Target, a bacterial DUF433 domain-containing protein: MGKLFSEGITRTPGVCGGKACIAGHRVRVLDIVSWHEHQGMTPDEIVWHIPTITLADAYAALAYYHDHIAEIQQEMRDEAELEKEVRRNNPSPQASDRPNSTC

Starting binder, a 124-residue nanobody (VHH): EVQLVESGGGLVQPGGSLRLSCAASRFHFTFYMMYWVRQAPGKGLEWVSEISITVVDTKYPDSVKGRFTISRDNAKNTLYLQMNSLRPEDTAVYYCAATVVGRQLSPNLDFDYRGQGTLVTVSS

Computed backbone of the complex, before any changes:
């Protein structure tokens, strides 16, 4: 009996913030979805760039996503909000931030 | 083809602040754990901070914790280090570095990519 797709995706307290991730890795389901759905990458392209995960892992994450769409979409929204908060707390320098700025 | 280019280094007095930037190009930035490491004159490479692909999962050694803040802007492919309360022992060349997510960083600090560095000098 081969491994079920759901067996490759885990939620473990203290790992990936408790979010659904590829078992044994620090790659979350939402990361795979973002790369595939929002950046247009195929699973083959993802694995080419992240060779520590397998093609089976990438497809398992996408299958998990389609079984848990609301959950993963909420995690992606939460991540976007955290990113905005980080930017507010760490603004980019601008020329006007320096009283003696020159070209 | 991958380039990591640091900027923002300079001379600063003790107690001062600097903000370092690292611009990444030809690089799938969101695939990479990002790091700042430094090399003081005549010393080995020292890990200074780490940020996961998840923008908020950060780590620091005790020597800089509370004074340094790593952040990343994935939309701009840019890594930052805010350094506050700088001390003379923070004087070093600071490097931006990257390891693909899922690869464990070795004690040798063997990164997939490392920039050319920016010099920070903390002196009166």
């Amino acid at each position: 009996m081969g491994k079920l797709f759901s067996e490759g995706i885990t939620r473990t307290p203290g790992v990936c913030g408790g979010k659904a991730c590829i078992a044994g890795h620090r790659v979350r389901v939402l990361d795979i979805v973002s790369w595939h759905e929002h950046q247009g990458m195929t699973p083959d392209e993802i694995v080419w760039h992240i060779p520590t995960i397998t093609l089976a892992d990438a497809y398992a994450a996408l299958a998990y996503y389609h079984d848990h769409i609301a959950e993963i979409q909420q995690e992606m929204r939460d991540e976007a909000e955290l990113e905005k908060e980080v930017r507010r707390n760490n603004p980019s320098p601008q020329a006007s931030d320096r009283p003696n700025s020159t070209c | 083809e991958v380039q990591l280019v640091e900027s923002g280094g300079g001379l600063v007095q003790p107690g001062g602040s600097l903000r370092l930037s690292c611009a990444a190009s030809r690089f799938h930035f969101t695939f990479y754990m990002m790091y700042w490491v430094r090399q003081a004159p005549g010393k080995g490479l020292e890990w200074v901070s780490e940020i996961s692909i998840t923008v908020v999962d950060t780590k620091y050694p005790d020597s800089v914790k509370g004074r340094f803040t790593i952040s990343r802007d994935n939309a701009k492919n840019t890594l930052y280090l805010q350094m506050n309360s700088l001390r003379p022992e923070d004087t070093a060349v600071y490097y931006c570095a990257a390891t693909v997510v899922g690869r464990q960083l070795s004690p040798n600090l063997d990164f997939d990519y490392r920039g050319q560095g920016t010099l920070v000098t903390v002196s009166s």

The site combined a largely hydrophobic patch (target W35, M41, H49 and I50, with T52 nearby), a basic loop (target R26, V27 and R28) and a mostly acidic helical stretch (target E79, L82 and E83). In the starting design, the nanobody's CDR1 and CDR3 loops met the patch and the basic loop, while CDR2 extended across to the helix. Residues are numbered sequentially along each chain, not by an antibody scheme. All structures and binding outcomes reported here were computed, and none was measured. Each mutant was made from, and compared with, the best design up to that point, called the parent sequence.

The CDR2 swap S52R was predicted to impair binding. Binder S52 had only grazed target R26, and the mutant could not be placed reliably on the target. A long, positive side chain beside that arginine plausibly brought both crowding and charge repulsion. The parent sequence was kept.

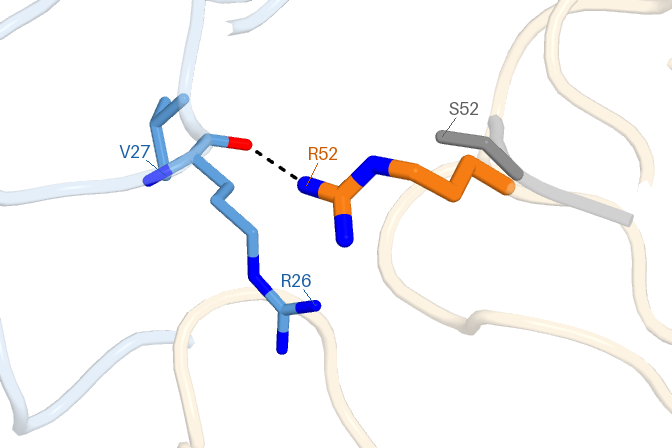
Binder S52R near target R26 and V27, with the old side chain in gray, the new one in orange and target residues in blue, as in all close-ups. Each close-up shows one of several predicted models, with close polar atoms joined by dashes; the text follows the consensus of the predictions, so the two can differ.

Together, H28T in CDR1 and V101I in CDR3 were predicted to be harmless, but brought no gain and were not kept. Binder H28 had rested against target H49, whereas T28 found no lasting partner. Binder I101 retained the valine's contacts with target R26, V27 and I50, though not its backbone hydrogen bond to target T52. Elsewhere, binder T54 gained a hydrogen bond to target E79, which may have offset these losses.

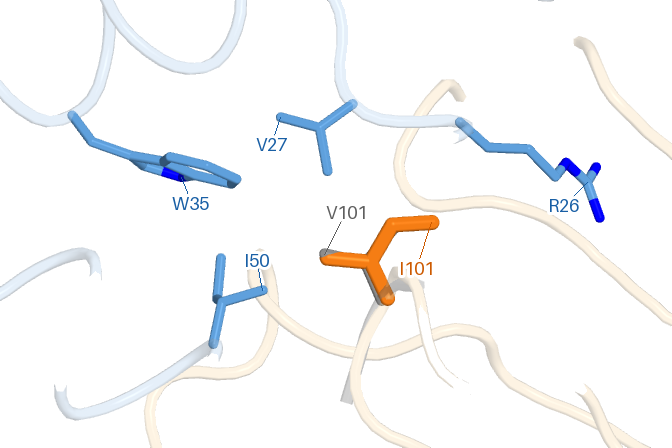
Binder V101I with target R26, V27, W35 and I50.

The CDR1 mutant carrying T30S and F31Y underperformed in silico and was set aside. In the parent sequence, T30 hydrogen-bonded to target W35, and binder F31 lay against target W35, M41, H49 and I50. The mutant gave no dependable binding geometry. The tyrosine hydroxyl may have fitted poorly in this largely nonpolar patch, but its effect could not be separated from the loss of the threonine methyl group.

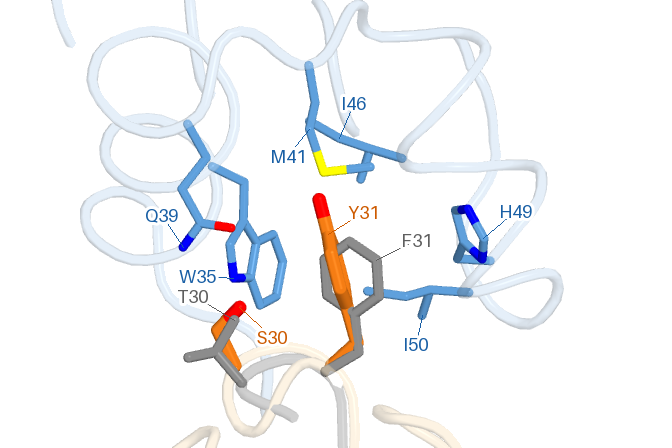
Binder T30S and F31Y, laid onto the parent's pose, with target W35, Q39, M41, I46, H49 and I50.

For V55F in CDR2 with G102S in CDR3, the predicted effect was negative. Binder V55 had contacted target E83, and binder G102 had lightly touched target T52. The mutant's position on the target was uncertain. Both swaps added bulk close to the target surface, so crowding at either place was a possible cause, and neither was retained.

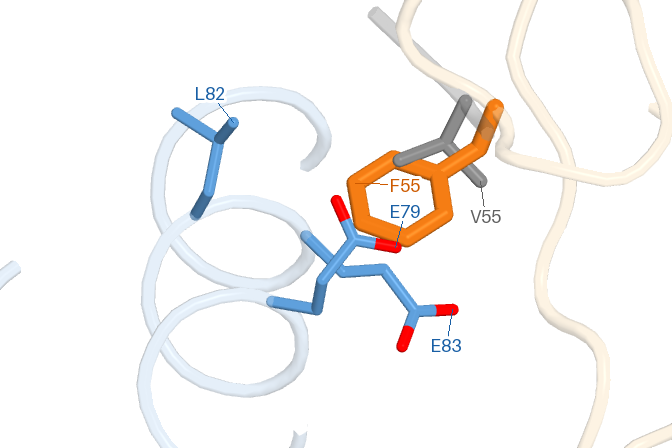
Binder V55F with target E79, L82 and E83.

Predicted affinity was lower with V100H in CDR3, and the swap was dropped. The binder's valine had made a nonpolar contact with target I50, while no reliable arrangement emerged for the histidine mutant. Its larger, rigid ring may not have fitted the space beside that isoleucine.

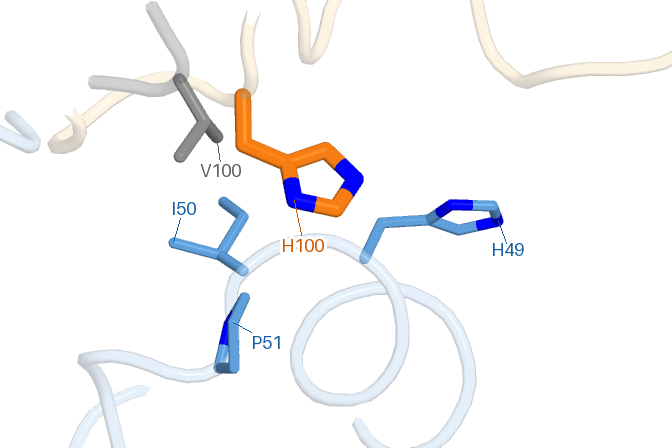
Binder V100H with target H49, I50 and P51.

A mutant combining F31V in CDR1 with T54N in CDR2 performed about as well in silico as the parent sequence, which stayed in place. Binder V31 still met target W35 and I50 but no longer reached M41 or H49, and binder N54 kept the contact with target R28. The nanobody shifted, and its T30 gained a hydrogen bond to target Q39. Meanwhile, target R26 lost its contacts with binder M33 and V101 and its salt bridge with binder E50. A smaller hydrophobic residue at position 31 thus seemed tolerable in this pairing, although the contacts did not explain why the losses cost so little.

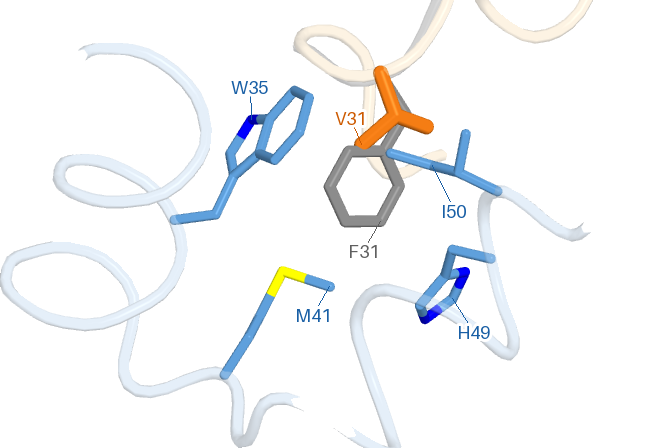
Binder F31V with target W35, M41, H49 and I50.

The CDR3 swap V100N was predicted to improve binding. Where the valine had leaned on target I50, the asparagine formed a hydrogen bond to the backbone of target H49. The backbone hydrogen bond to target T52 also moved from binder V101 to G102. Given the histidine result, polarity alone was an unlikely explanation, and a compact amide probably had the right reach for the target backbone. V100N entered the parent sequence.

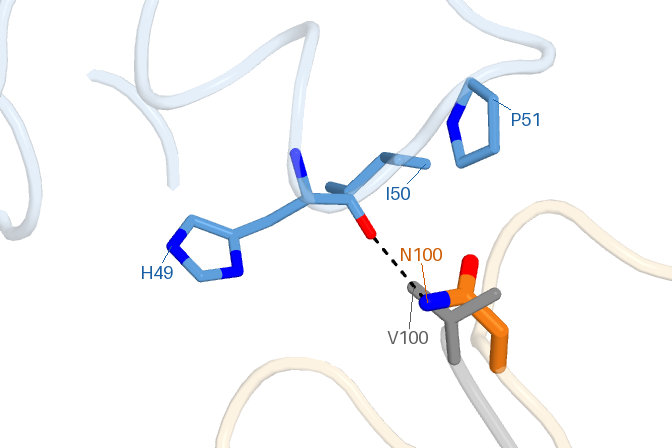
Binder V100N with target H49, I50 and P51.

With M33D in CDR1, predicted affinity was essentially unchanged. The binder's methionine had lain against target R26, and the aspartate formed a salt bridge with the same residue. The attraction may have only repaid the lost packing and the cost of stripping water from the charged groups. The swap was not carried forward.

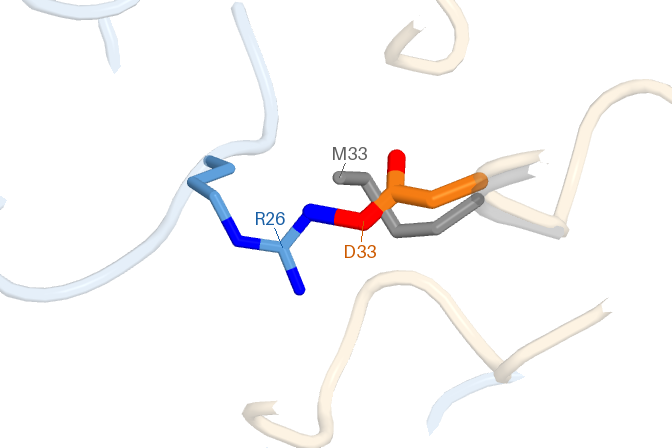
Binder M33D with target R26.

V101D in CDR3 was predicted to be harmful and was discarded. Binder V101 had nestled among target R26, V27 and I50, and the aspartate mutant had no well-defined placement. Despite the nearby arginine, a charge was probably costly between nonpolar side chains. That reading also fitted the earlier tolerance of isoleucine here.

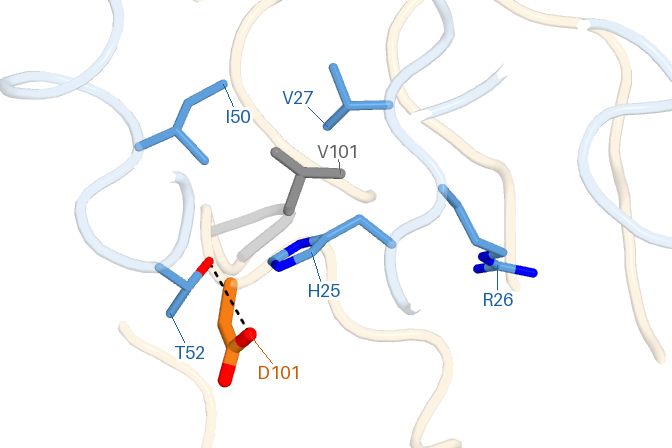
Binder V101D with target H25, R26, V27, I50 and T52.

The CDR3 mutant N100K underperformed the parent sequence in silico. It gave up the amide that hydrogen-bonded to the backbone of target H49, and its own contacts could not be assigned with confidence. Like histidine, lysine may have been too large for a position that accommodated valine and asparagine. Binder N100 was retained.

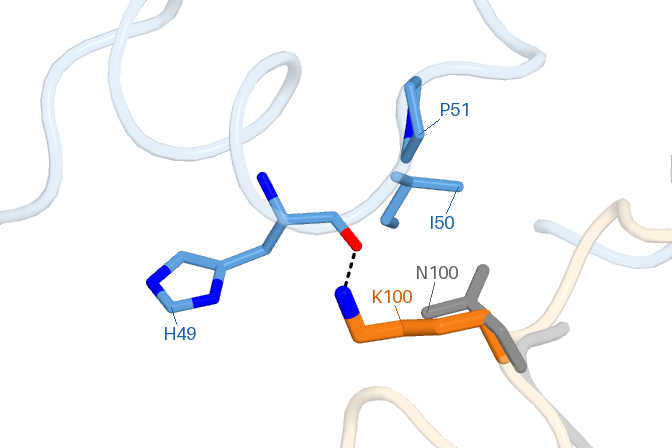
Binder N100K with target H49, I50 and P51.

Pairing F31S in CDR1 with V55E in CDR2 had a strongly negative predicted effect, and both were rejected. Binder F31 had covered target W35, M41, H49 and I50. In this parent, binder V55 touched target L82 and E83 and made a backbone hydrogen bond to target E79. No trustworthy complex was obtained for the mutant. Serine probably left the hydrophobic patch poorly covered, while glutamate brought a negative charge to an acidic helix, but the share of each remained unknown.

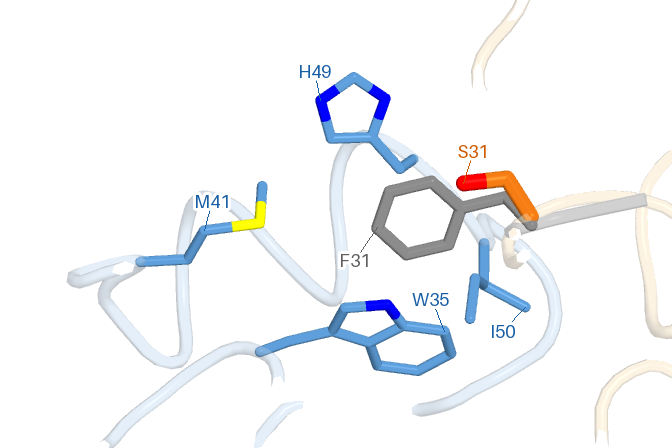
Binder F31S, laid onto the parent's pose, with target W35, M41, H49 and I50.

G102Y in CDR3 lowered predicted affinity and was not adopted. The binder's glycine had hydrogen-bonded through its backbone to target T52, and the mutant's binding mode was unresolved. Glycine lets a backbone approach closely and take angles unfavorable to other residues, and a tyrosine may have interfered with either.

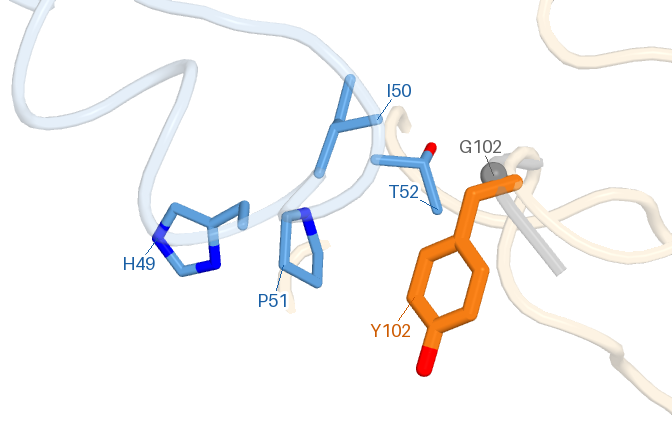
Binder G102Y with target H49, I50, P51 and T52.

At the same position, G102K was predicted to impair binding severely. The mutant could not be positioned with confidence, so the fate of the backbone bond to target T52 was unclear. The result again suggested little room for a side chain, although no contact explained why lysine fared so badly. The parent sequence kept its glycine.

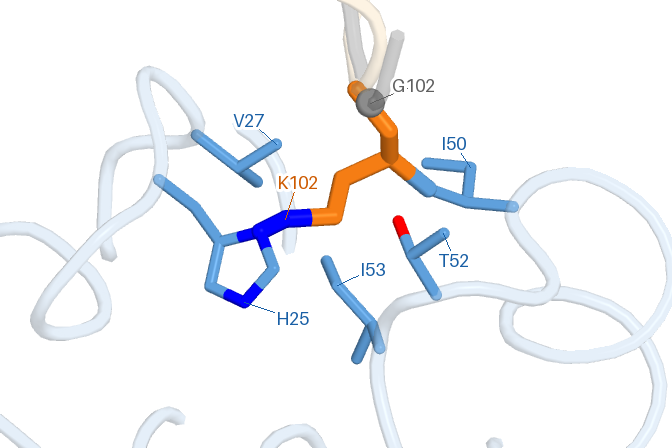
Binder G102K with target H25, V27, I50, T52 and I53.

The predicted effect of Y35H in CDR1 with V56N in CDR2 was neutral. Binder Y35 had skimmed target R26, and H35 made no persistent contact. Binder N56 sat more fully against target L82 than the valine had, and binder D57 regained a salt bridge with target R26 seen in the starting design. These changes may have balanced out, and neither swap was kept.

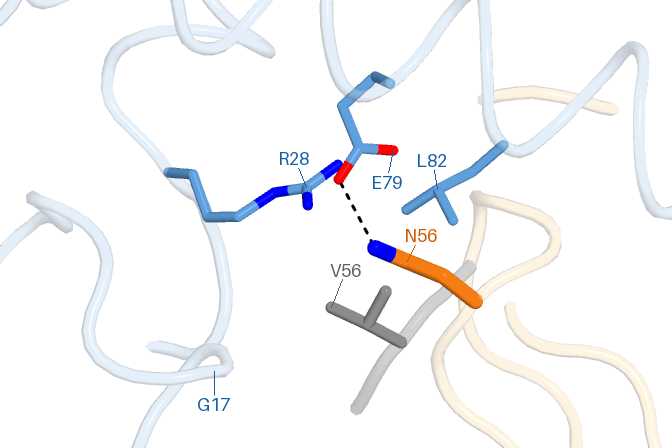
Binder V56N with target G17, R28, E79 and L82.

The mutant with M33Y in CDR1 and T99L in CDR3 outperformed the parent sequence in silico. Binder Y33 lay against target R26, as the methionine had, and binder L99 just reached that arginine, whereas T99 had had no stable target contact. Binder T54 lost its contact with target R28. An aromatic ring can pair favorably with arginine's flat, charged end, and leucine may have added nonpolar support, but neither swap was tested alone. Both joined V100N in the parent sequence.

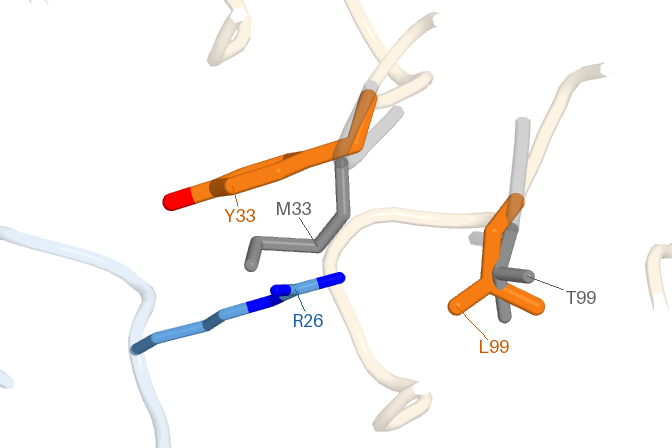
Binder M33Y and T99L with target R26.

Predicted affinity was much higher with H28P in CDR1 and V55G in CDR2. Binder P28 preserved the contact with target H49, while binder G55 gave up the valine's contact with target E83 and only brushed V86. Elsewhere, binder Y35 gained a hydrogen bond to target R26, binder E50 recovered its salt bridge with that arginine, and binder T54 gained a hydrogen bond to target E79. Binder I53 lost contact with target D31. Proline may have stiffened CDR1, and glycine may have let CDR2 settle against the helix, but the gain could be credited only to the pair. Both were carried forward.

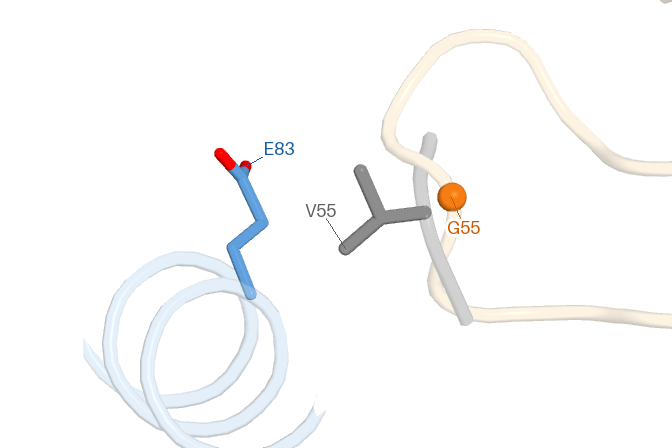
Binder V55G with target E83.

In combination, the CDR2 swaps T54G and D57T were predicted to be harmful. Binder T54 had hydrogen-bonded to target E79 and rested against both E79 and E83, whereas G54 kept only a faint contact with target E83. Binder D57 had marginally touched target R28, and T57 had no consistent partner. Losing the threonine's hold on the helix was a plausible cause, though removing a negative charge near the basic loop may also have mattered. The parent sequence was unchanged.

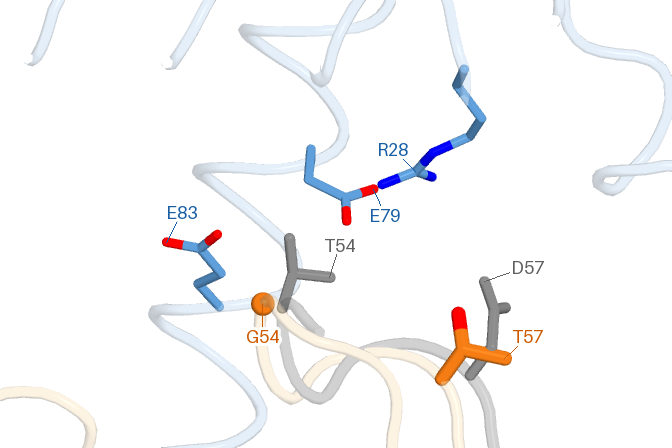
Binder T54G and D57T with target R28, E79 and E83.

The CDR2 mutant carrying E50Q and G55W underperformed in silico and was not retained. Binder E50 had formed a salt bridge with target R26, while the neutral Q50 made no sustained contact. Binder W55 spread across target E83, V86 and R87, far beyond the glycine's reach, and binder I53 regained contact with target D31. However, binder T54 lost its hydrogen bond to target E79 and its contact with E83. The added packing apparently did not make up for the lost polar interactions, and either swap could have been responsible.

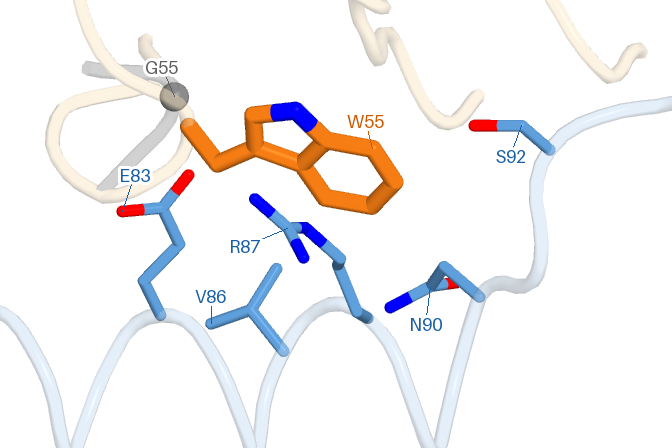
Binder G55W with target E83, V86, R87, N90 and S92.

The best design overall carried H28P, M33Y, V55G, T99L and V100N. It far outperformed the starting design in silico, and its interface was predicted with confidence.

Final binder: EVQLVESGGGLVQPGGSLRLSCAASRFPFTFYYMYWVRQAPGKGLEWVSEISITGVDTKYPDSVKGRFTISRDNAKNTLYLQMNSLRPEDTAVYYCAALNVGRQLSPNLDFDYRGQGTLVTVSS

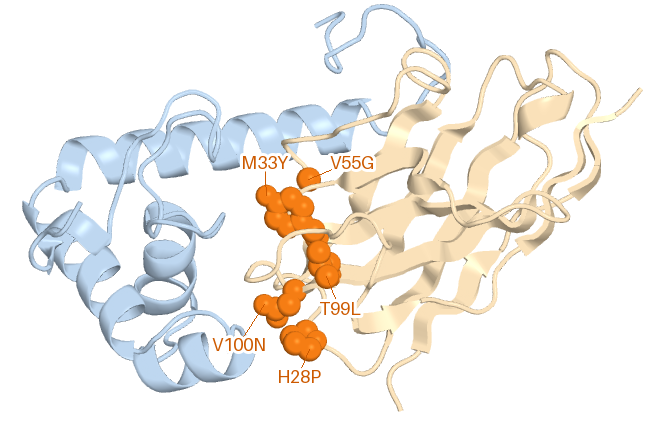
The whole final complex, with the target in pale blue, the binder in pale orange and the side chains that differ from the start as orange spheres.

At the target's hydrophobic patch, the predictions favored nonpolar cover: binder F31 over target W35, M41, H49 and I50, supported by binder P28 on target H49, binder I53 on target W35 and binder V101 on target V27 and I50. Beside the patch, they favored a compact amide at binder position 100 and glycine at 102, hydrogen-bonded to the backbone of target H49 and to target T52, respectively. Target R26 was best served by a mixed setting of binder groups, namely the Y33 ring, the Y35 hydrogen bond, the E50 charge and the R103 backbone. Along the acidic helix, the preferred arrangement had binder T54 bonded to target E79, glycine at binder position 55 and binder V56 against target E79, L82 and E83, although this evidence came only from paired swaps.

The predictions argued against arginine at binder position 52, large side chains at 100 or 102, and a negative charge at 101. Less certainly, because other swaps accompanied them, they disfavored hydroxyl-bearing residues at 31, bulky or acidic residues at 55, glycine at 54 and loss of the charge at 50. A new salt bridge or a broader contact did not by itself ensure higher predicted affinity.